# Antibody variants against a PadR family regulator

The target is a PadR family transcriptional regulator from Holdemania.

Target sequence: MNYDKGLIAGSSALLVLSLLKEQERYGYELIKTLKDRSNDAFDFKEGTLYPILHKMENEGWIRSENKTVNGRTRRYYAITARGVKQLEVQQEQWSHFSSAVNQVLSFQGSGS

Starting antibody Fv, numbered sequentially along each chain: VH: QVQLQESGPGLVKPSQTLSLTCSFSGFSMSTGGIVVGWIRQPSGKGLEWLAYIDSDDDIAYNPSLKSRLTISKDTSKNQVSLKITSVTAADTAVYFCARRIHLFFAYWGQGTLVTVSS VL: DIQMTQSTSSLSASVGDRVTITCRASQRVDDYLAWYQQKPGKAVKLLIYYVELLQSGVPSRFSGSGSGTDYTLTISSLQQEDFATYFCQQAYSLPYTFGQGTKLEIK

Computed backbone of the complex, before any changes:
């Protein structure tokens, strides 16, 4: 299923921050975990996810460092204190937004 | 559900090698980005970080003890081990293993006392 | 190495009191500071990470603040179970270093 780019962009930071709140992760693990937990609904490619991570790093929500393991360089990501606060903001916003959308979609005029 | 448990010899004679094992559950070092470290506490004193190892064998040691420390892991057994060579009475302490998350030690074992005595 | 100093080694207070424990770093550690609780016979417990963020399962009466080199842990209404020794720790640079501890005794 192809999602609208605006919807994907609006939820990407929420999803990444949630995964990094659990633990620090390499970029390839973020891609794999998003795919696995969503039953392949979020199949991010490196070319899609990396610019999102770069923007989040510029906002100060995450930080990164390169690690070389067995001759391979991989980028390691961690949530910052600012990122944890942003996750809480975005979780609340998503909850209110999704509830408001559903109220419009399912409105029946009944208060009973 | 994350649990860590230290095991060690209890008593070690001076000049011998102290060997410690951390057994853990609720996570696996087959997953990338996992970090386990060792911290010790001499009786009535503060905490001293010793070492960590991650799931990709990135290792760090406290420079003050680096020449005597060796950390290793056995991923299939969910274990991390620490060796300290040439021990003295100054190495008498409670030894903890702990999982590091967000640069801080989020989950600790209960500790194991090691006494260095003749 | 960065020295972490807790100038008060022991502090006495009554249940219900507001308690503040201080920690000073010998150089800037910014957001890379945590607080731990140690009770006799129990595993060490992470309370606060990144200066002010509560670890999961930690009561909201615990809070942290500070910046640069000066940091505080506050217990807003002391409970009987808060009798423990409290340590700060910096993660700005290796080696990780801890404060000497502040023992909180309940009157």
């Amino acid at each position: 299923m192809n999602y609208d780019k605006g919807l994907i962009a609006g939820s990407s930071a929420l999803l990444v921050l949630s995964l990094l709140k659990e633990q620090e992760r390499y970029g390839y693990e973020l891609i794999k975990t998003l795919k696995d937990r969503s039953n392949d609904a979020f199949d991010f490619k490196e070319g899609t996810l990396y610019p999102i991570l770069h923007k989040m790093e510029n906002e100060g929500w995450i930080r990164s460092e390169n690690k070389t393991v067995n001759g391979r360089t991989r980028r390691y990501y961690a949530i910052t204190a600012r990122g944890v606060k942003q996750l809480e903001v975005q979780q609340e916003q998503w909850s209110h937004f999704s509830s408001a959308v559903n109220q419009v979609l399912s409105f029946q005029g009944s208060g009973s | 559900q994350v649990q860590l448990q230290e095991s060690g010899p209890g008593l070690v004679k001076p000049s011998q090698t102290l060997s410690l094992t951390c057994s853990f559950s609720g996570f696996s070092m087959s997953t990338g980005g996992i970090v386990v470290g060792w911290i010790r506490q001499p009786s009535g004193k503060g905490l001293e970080w010793l070492a960590y190892i991650d799931s990709d064998d990135d290792i760090a040691y406290n420079p003050s003890l680096k020449s005597r420390l060796t950390i290793s892991k056995d991923t299939s057994k969910n274990q991390v081990s620490l060796k300290i060579t040439s021990v003295t009475a100054a190495d008498t302490a409670v030894y903890f293993c702990a999982r590091r998350i967000h640069l801080f030690f989020a989950y600790w074992g209960q500790g194991t006392l090691v006494t260095v005595s003749s | 190495d960065i020295q972490m100093t807790q100038s008060t080694s022991s502090l006495s207070a009554s249940v219900g009191d507001r308690v503040t424990i201080t920690c000073r770093a010998s150089q800037r550690v910014d957001d890379y500071l945590a607080w731990y609780q140690q009770k006799p016979g129990k595993a060490v417990k992470l309370l606060i990470y990144y200066v002010e963020l509560l670890q999961s399962g930690v009561p909201s009466r615990f809070s942290g603040s500070g910046s640069g080199t000066d940091y505080t842990l506050t217990i807003s209404s002391l409970q009987q179970e808060d009798f423990a020794t409290y340590f700060c720790q910096q993660a700005y640079s290796l080696p990780y270093t801890f404060g000497q501890g502040t023992k909180l005794e309940i009157k």

All structures and binding outcomes here are computed predictions, untested by experiment.

## VH p.His102Asn

What's the verdict on VH p.His102Asn, in CDR-H3?

Result: Favourable, as predicted binding improves. The starting design has no reliable placement on the target. With VH Asn102 it settles into one, the new residue hydrogen-bonding to the backbone of target Leu20 and resting against target Glu24. A compact amide probably fits here better than a ring. This mutant becomes the working design.

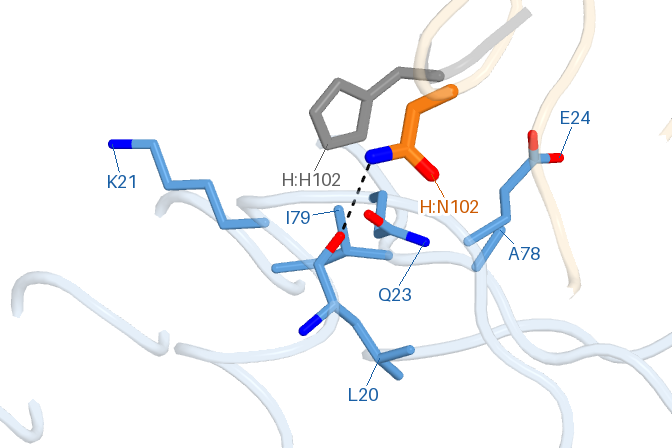
VH p.His102Asn near target Leu20 and Glu24, with the old side chain gray, the new one orange and target residues blue. Throughout, dashed lines are the polar contacts of just the one model drawn; only those that persist from model to model count as bonds in the text.

## VL p.Tyr50Ile

Would you expect VL p.Tyr50Ile, in CDR-L2, to destabilise the complex?

Result: Yes, it is likely much less stable. VL Tyr50 hydrogen-bonds to the backbone of target Ile79 and lies against target Thr80 and Ala81. Isoleucine has neither the hydroxyl nor the flat ring, which may be why no convincing binding mode remains. Tyrosine stays.

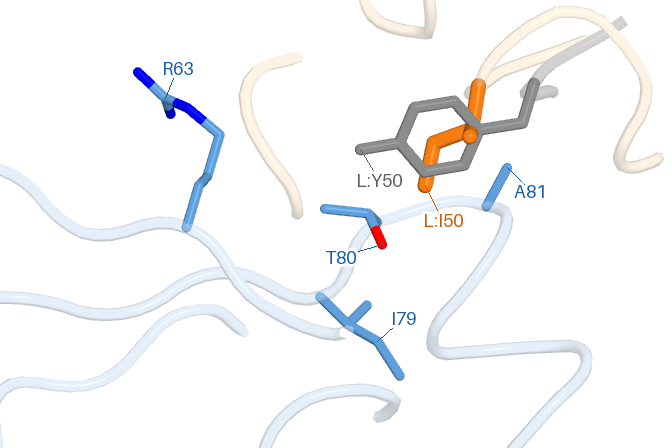
VL p.Tyr50Ile beside target Ile79, Thr80 and Ala81.

## VL p.Tyr49Glu

Is the framework mutation VL p.Tyr49Glu a gain or a loss for binding?

Result: A large predicted loss. VL Tyr49 only grazes target Lys21 and Val84, yet the mutant cannot be placed reliably and is dropped. Such light contacts don't explain the effect, though burying a charge near valine could be costly.

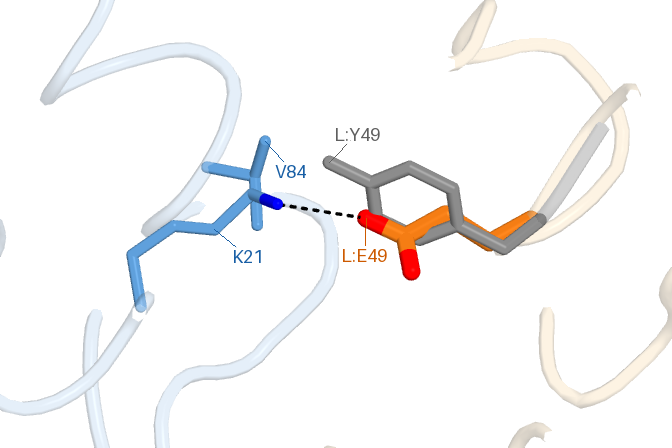
VL p.Tyr49Glu beside target Lys21 and Val84.

## VH p.Asp58Gln + VL p.Tyr49Trp + VL p.Tyr50Met

Could VH p.Asp58Gln + VL p.Tyr49Trp + VL p.Tyr50Met give a tighter hold?

Result: No, the modelled hold is looser. In CDR-H2, VH Gln58 trades a salt bridge with target Lys67 for a hydrogen bond to the backbone of target Thr68. VL Trp49 leans on target Val84. VL Met50 keeps contact with target Ala81 but loses target Thr80 and the bond to target Ile79. VL Leu53 also replaces VL Asp31 against target Ala81. No single mutation can be blamed, and none is kept.

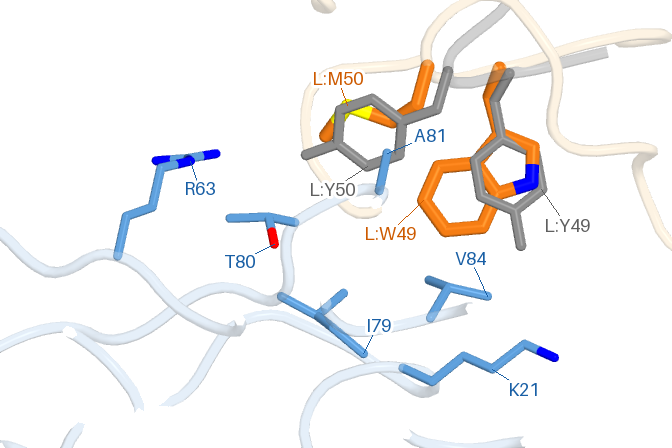
VL p.Tyr49Trp + VL p.Tyr50Met near target Ile79, Ala81 and Val84.

## VH p.Asp58Arg

What's the verdict on VH p.Asp58Arg?

Result: Unfavourable, with far weaker predicted binding. VH Asp58 pairs with target Lys67, whereas arginine would bring a like charge to that lysine. Repulsion plausibly explains why the mutant finds no dependable position. The working design stands.

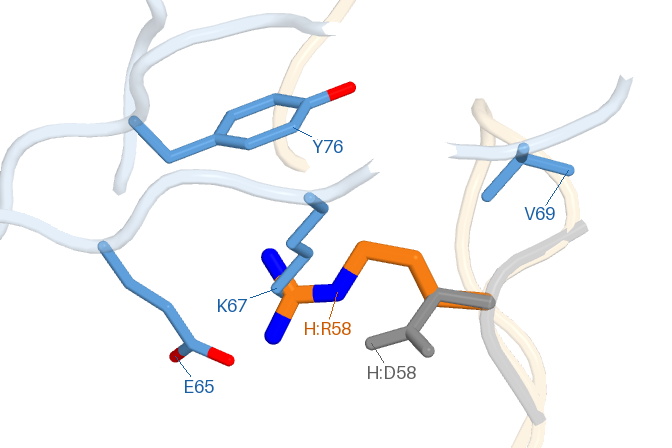
VH p.Asp58Arg, overlaid on the working design's pose, near target Lys67 and Val69.

## VH p.Asp54Gln + VH p.Asp58Ser + VH p.Asn102Arg

Would you expect VH p.Asp54Gln + VH p.Asp58Ser + VH p.Asn102Arg to destabilise the complex?

Result: Yes, it is likely severely destabilised. Both CDR-H2 salt bridges to target Lys67 go, and a long cation replaces the asparagine bonded to the backbone of target Leu20. Any of these could account for the lack of a credible complex, and all are discarded.

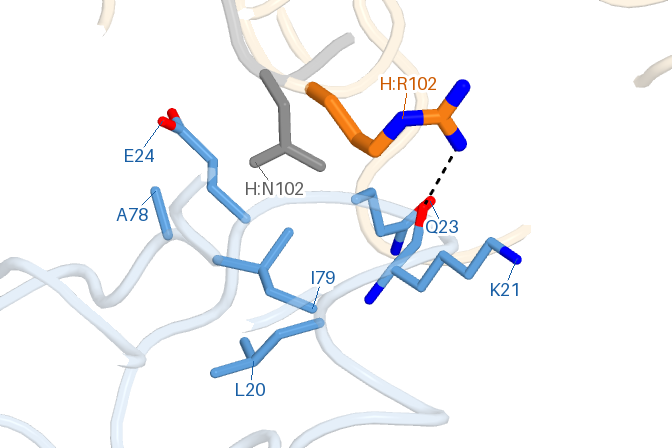
VH p.Asn102Arg near target Leu20 and Glu24.

## VH p.Ile101Phe

In your view, is VH p.Ile101Phe, in CDR-H3, a gain or a loss?

Result: A heavy loss in predicted binding. VH Ile101 merely brushes target Lys21, Glu22 and Gln23, so its contacts say little about why the mutant has no settled placement. There may be too little room for a ring. Isoleucine stays.

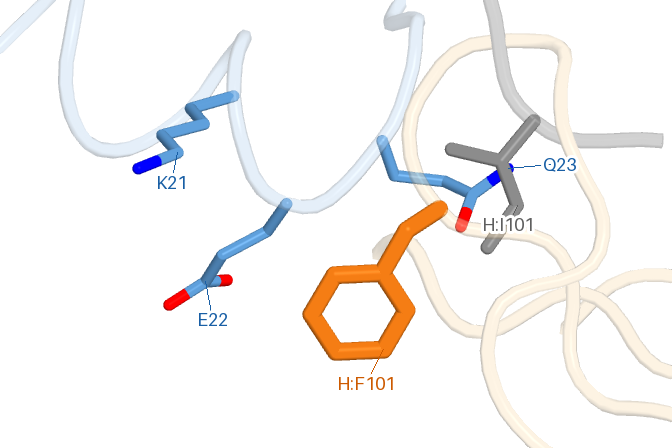
VH p.Ile101Phe beside target Lys21, Glu22 and Gln23.

## VH p.Ile34Glu

Could VH p.Ile34Glu, in CDR-H1, tighten the binder's hold?

Result: No, a looser hold is predicted. Either residue just skims target Gln23, while target Ala81 switches from VL Asp31 to VL Leu53. These contacts offer no clear cause; perhaps a charge unsettles the loop. The mutation is dropped.

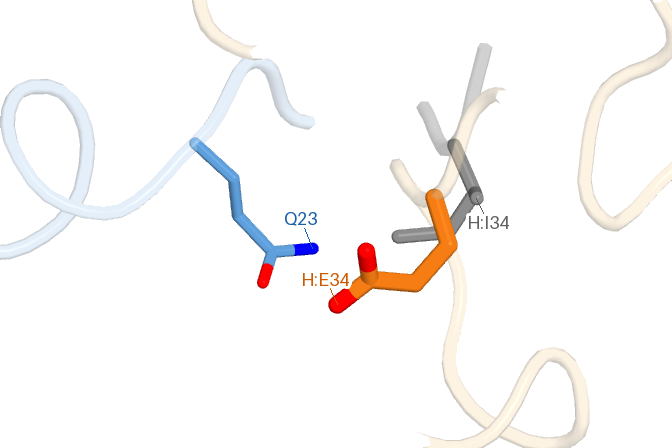
VH p.Ile34Glu beside target Gln23.

## VL p.Tyr50Met

What's the verdict on VL p.Tyr50Met alone?

Result: Unfavourable, with much weaker computed binding. Methionine cannot reproduce tyrosine's hydrogen bond to target Ile79, and no reliable arrangement emerges. The earlier triple mutant containing it suffers less, so its companions there may partly compensate. Tyrosine stays.

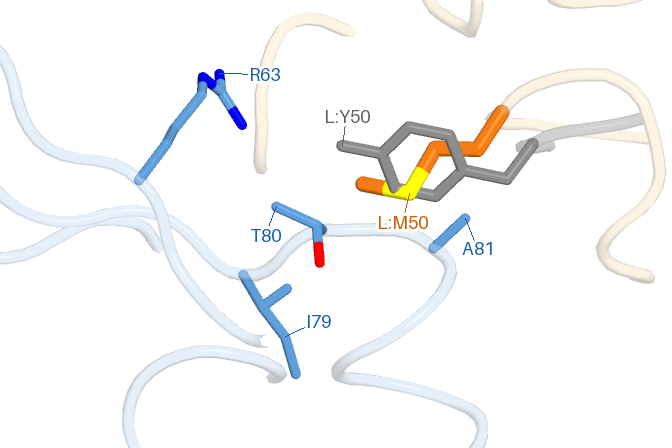
VL p.Tyr50Met beside target Ile79, Thr80 and Ala81.

## VH p.Asn102Leu + VL p.Asp31Leu + VL p.Leu53Phe

Would you expect VH p.Asn102Leu + VL p.Asp31Leu + VL p.Leu53Phe to destabilise the complex?

Result: Yes, it is likely greatly destabilised, with no trustworthy binding mode. VH Leu102 has no amide to offer the backbone of target Leu20. The other mutations alter VL Asp31 (CDR-L1), against target Ala81, and VL Leu53 (CDR-L2), against target Val84. This mutant cannot separate their effects and is set aside.

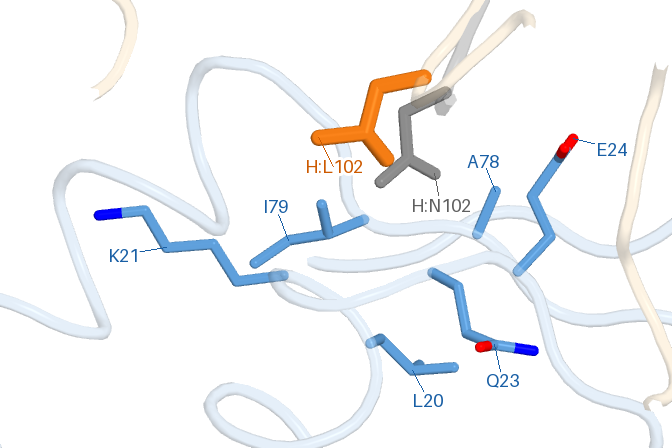
VH p.Asn102Leu, overlaid on the working design's pose, near target Leu20 and Glu24.

## VH p.Asp56Thr

Is VH p.Asp56Thr, in CDR-H2, a gain or a loss?

Result: Seemingly neither; predicted binding is a wash. The salt bridge from VH Asp56 to target Arg74 gives way to a faint contact with target Val69. That bridge appears dispensable, as exposed ion pairs often are. The working design keeps aspartate.

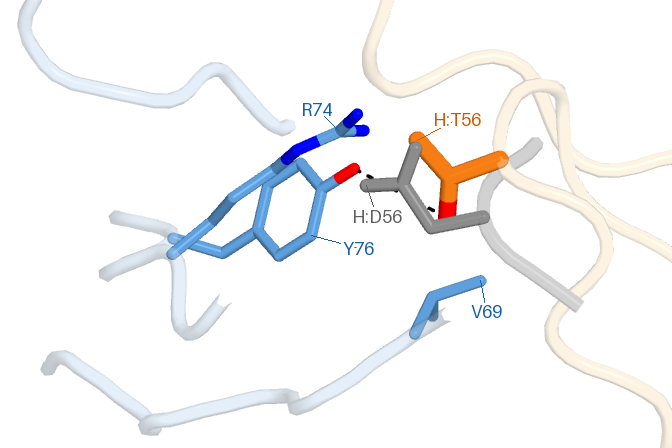
VH p.Asp56Thr near target Val69, Arg74 and Tyr76.

## VH p.Asn102Ser

Could VH p.Asn102Ser give a tighter hold?

Result: No, the expected hold is far looser, and the binder's placement becomes uncertain. Serine can donate a hydrogen bond, but may be too short to reach the backbone of target Leu20 while resting on target Glu24. Asparagine stays.

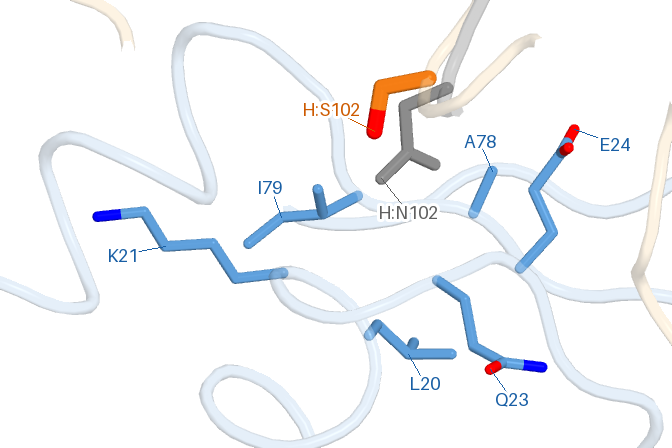
VH p.Asn102Ser, overlaid on the working design's pose, near target Leu20 and Glu24.

## VL p.Asp31Glu

What's the verdict on VL p.Asp31Glu?

Result: Neutral, with predicted binding essentially unchanged. VL Asp31 sits against target Ala81, while the longer glutamate keeps the charge and only grazes it. Close packing here seems to matter little. Aspartate is retained.

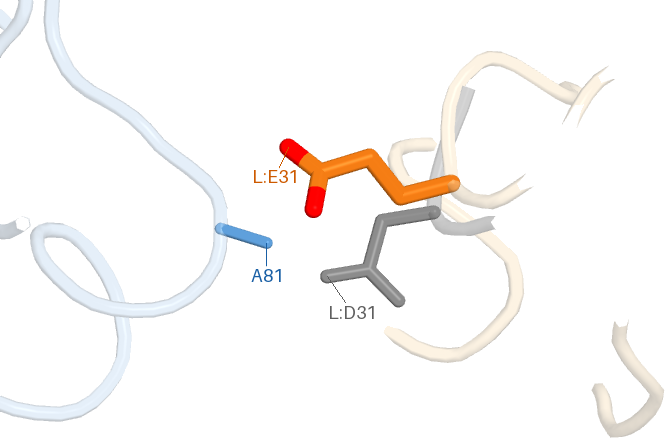
VL p.Asp31Glu beside target Ala81.

## VL p.Leu53Phe

Would you expect VL p.Leu53Phe alone to destabilise the complex?

Result: No, the complex is likely stabilised. Leucine meets only target Val84, whereas phenylalanine lies along the target helix at Ala81, Val84, Lys85 and Glu88. VL Tyr49 and Tyr50 also close onto target Val84, and VH Asn102 gains a hydrogen bond to the backbone of target Lys21. Broader packing apparently outweighs a lost salt bridge between VL Glu52 and target Lys85. This becomes the working design, and suggests that the earlier triple mutant containing it suffers from its other mutations.

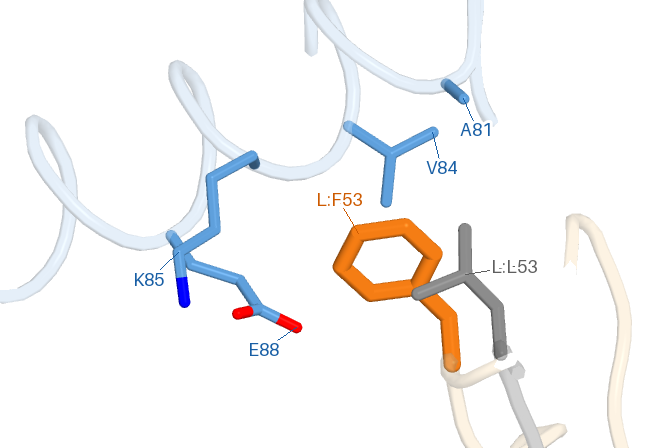
VL p.Leu53Phe beside target Ala81, Val84, Lys85 and Glu88.

## VH p.Asp58Tyr + VH p.Leu103Tyr + VL p.Tyr92Lys

Is VH p.Asp58Tyr + VH p.Leu103Tyr + VL p.Tyr92Lys a gain or a loss?

Result: A predicted gain. VH Tyr58 gives up the salt bridge to target Lys67 and instead lies against that residue and target Val69. In CDR-H3, VH Leu103 hardly reaches target Glu24 and Arg63, while tyrosine rests on target Ala78. VL position 92, in CDR-L3, makes no lasting contact either way. Elsewhere, VL Tyr32 gains a hydrogen bond to target Arg63, and VH Asn102 loses its bond to target Lys21.

Rings may suit these target strands, but no mutation can be credited individually. All three enter the working design.

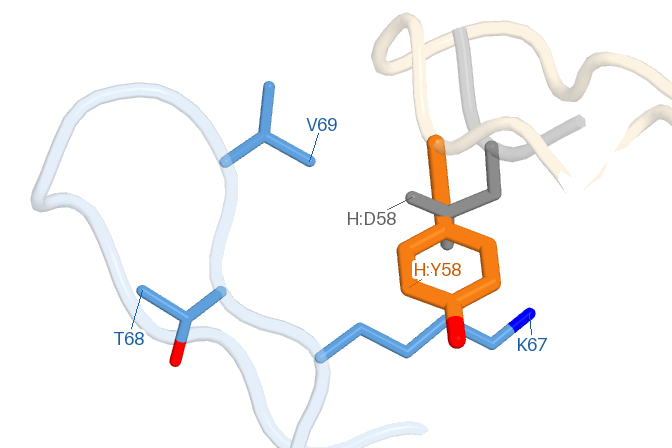
VH p.Asp58Tyr beside target Lys67, Thr68 and Val69.

## VH p.Gly32Ser

Could VH p.Gly32Ser, in CDR-H1, tighten the hold?

Result: No, the modelled hold stays similar. The backbone of VH Gly32 hydrogen-bonds to target Gln23 and Glu29, and serine keeps only the former. A new hydrogen bond from VH Tyr103 to target Arg63 may offset this. Glycine stays.

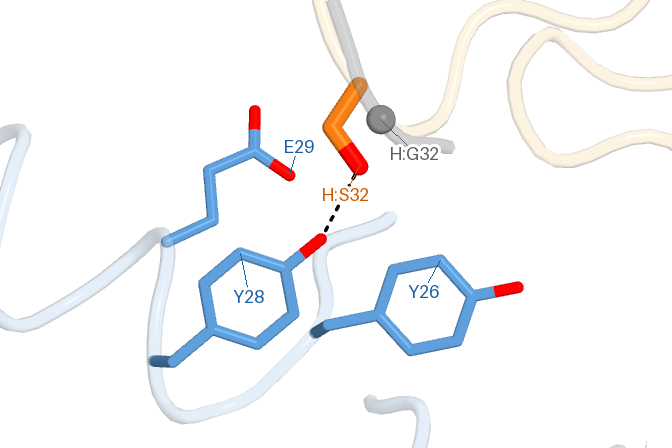
VH p.Gly32Ser near target Tyr26, Tyr28 and Glu29.

## VH p.Ile34Val

What's the verdict on VH p.Ile34Val?

Result: Neutral, as computed binding hardly moves. Valine skims target Gln23 just as isoleucine does, and VH Tyr103 gains a hydrogen bond to target Arg63. Unlike glutamate, valine preserves the branched, nonpolar character this position seems to prefer. The mutation is not adopted.

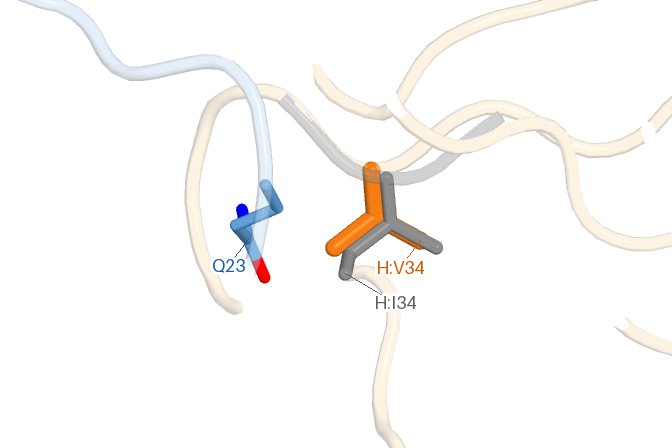
VH p.Ile34Val beside target Gln23.

## VL p.Tyr49Gln

Would you expect VL p.Tyr49Gln to destabilise the complex?

Result: Yes, it is likely destabilised. VL Tyr49 now hydrogen-bonds to target Lys21 and presses against it and target Val84, whereas glutamine scarcely reaches the lysine. VH Asn102 gains a bond to the backbone of target Glu24, and VL Tyr32 settles against target Arg63, apparently without making up for the ring. Tyrosine stays.

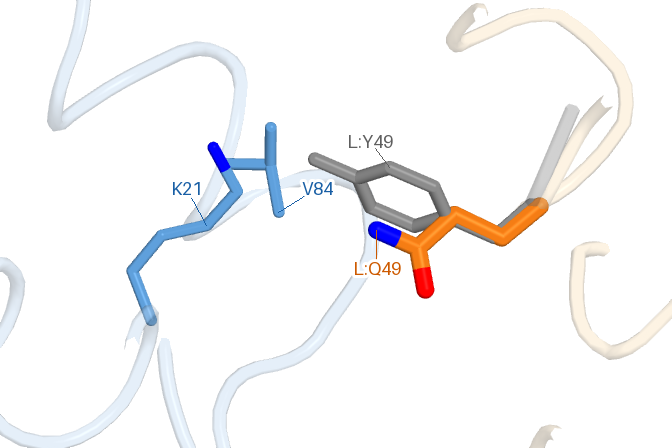
VL p.Tyr49Gln beside target Lys21 and Val84.

## VH p.Asp58Tyr + VH p.His102Asn + VH p.Leu103Tyr + VL p.Leu53Phe + VL p.Tyr92Lys

The best design overall carries these five mutations and is predicted to bind far better than the start.

Its sequence: VH: QVQLQESGPGLVKPSQTLSLTCSFSGFSMSTGGIVVGWIRQPSGKGLEWLAYIDSDDYIAYNPSLKSRLTISKDTSKNQVSLKITSVTAADTAVYFCARRINYFFAYWGQGTLVTVSS VL: DIQMTQSTSSLSASVGDRVTITCRASQRVDDYLAWYQQKPGKAVKLLIYYVEFLQSGVPSRFSGSGSGTDYTLTISSLQQEDFATYFCQQAKSLPYTFGQGTKLEIK

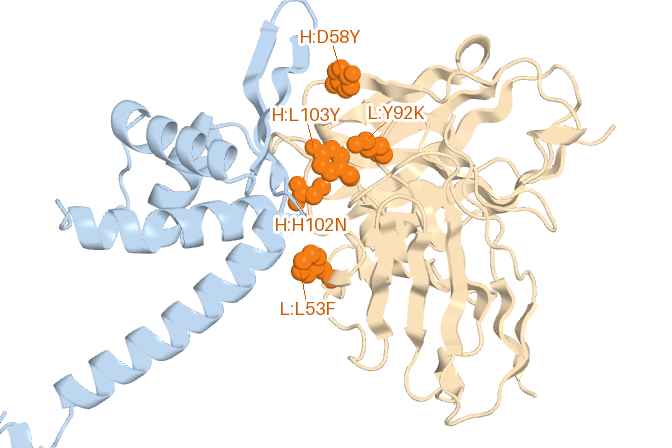
The whole complex, with the target pale blue, the binder pale orange and side chains that differ from the start as orange spheres.

## What this target wants from a binder

The predictions favour well-placed hydrogen bonds to the target's backbone, from VH Asn102 to target Leu20 and from VL Tyr50 to target Ile79. They also favour aromatic side chains at VL 49, 50 and 53, covering the helical surface around target Lys21, Ala81 and Val84.

On the target's strands, VH Tyr58 meets Lys67 and Val69 and VH Tyr103 meets Ala78, although these are only tested together, alongside VL Lys92. VH Asp54 and Asp56 pair with target Lys67 and Arg74 respectively, but the latter bridge appears optional. Conservative changes at VH 32, VH 34 and VL 31 make little difference.

The predictions advise against histidine or serine at VH 102, removing the ring at VL 49 or 50, arginine at VH 58, phenylalanine at VH 101, and a negative charge at VH 34 or VL 49.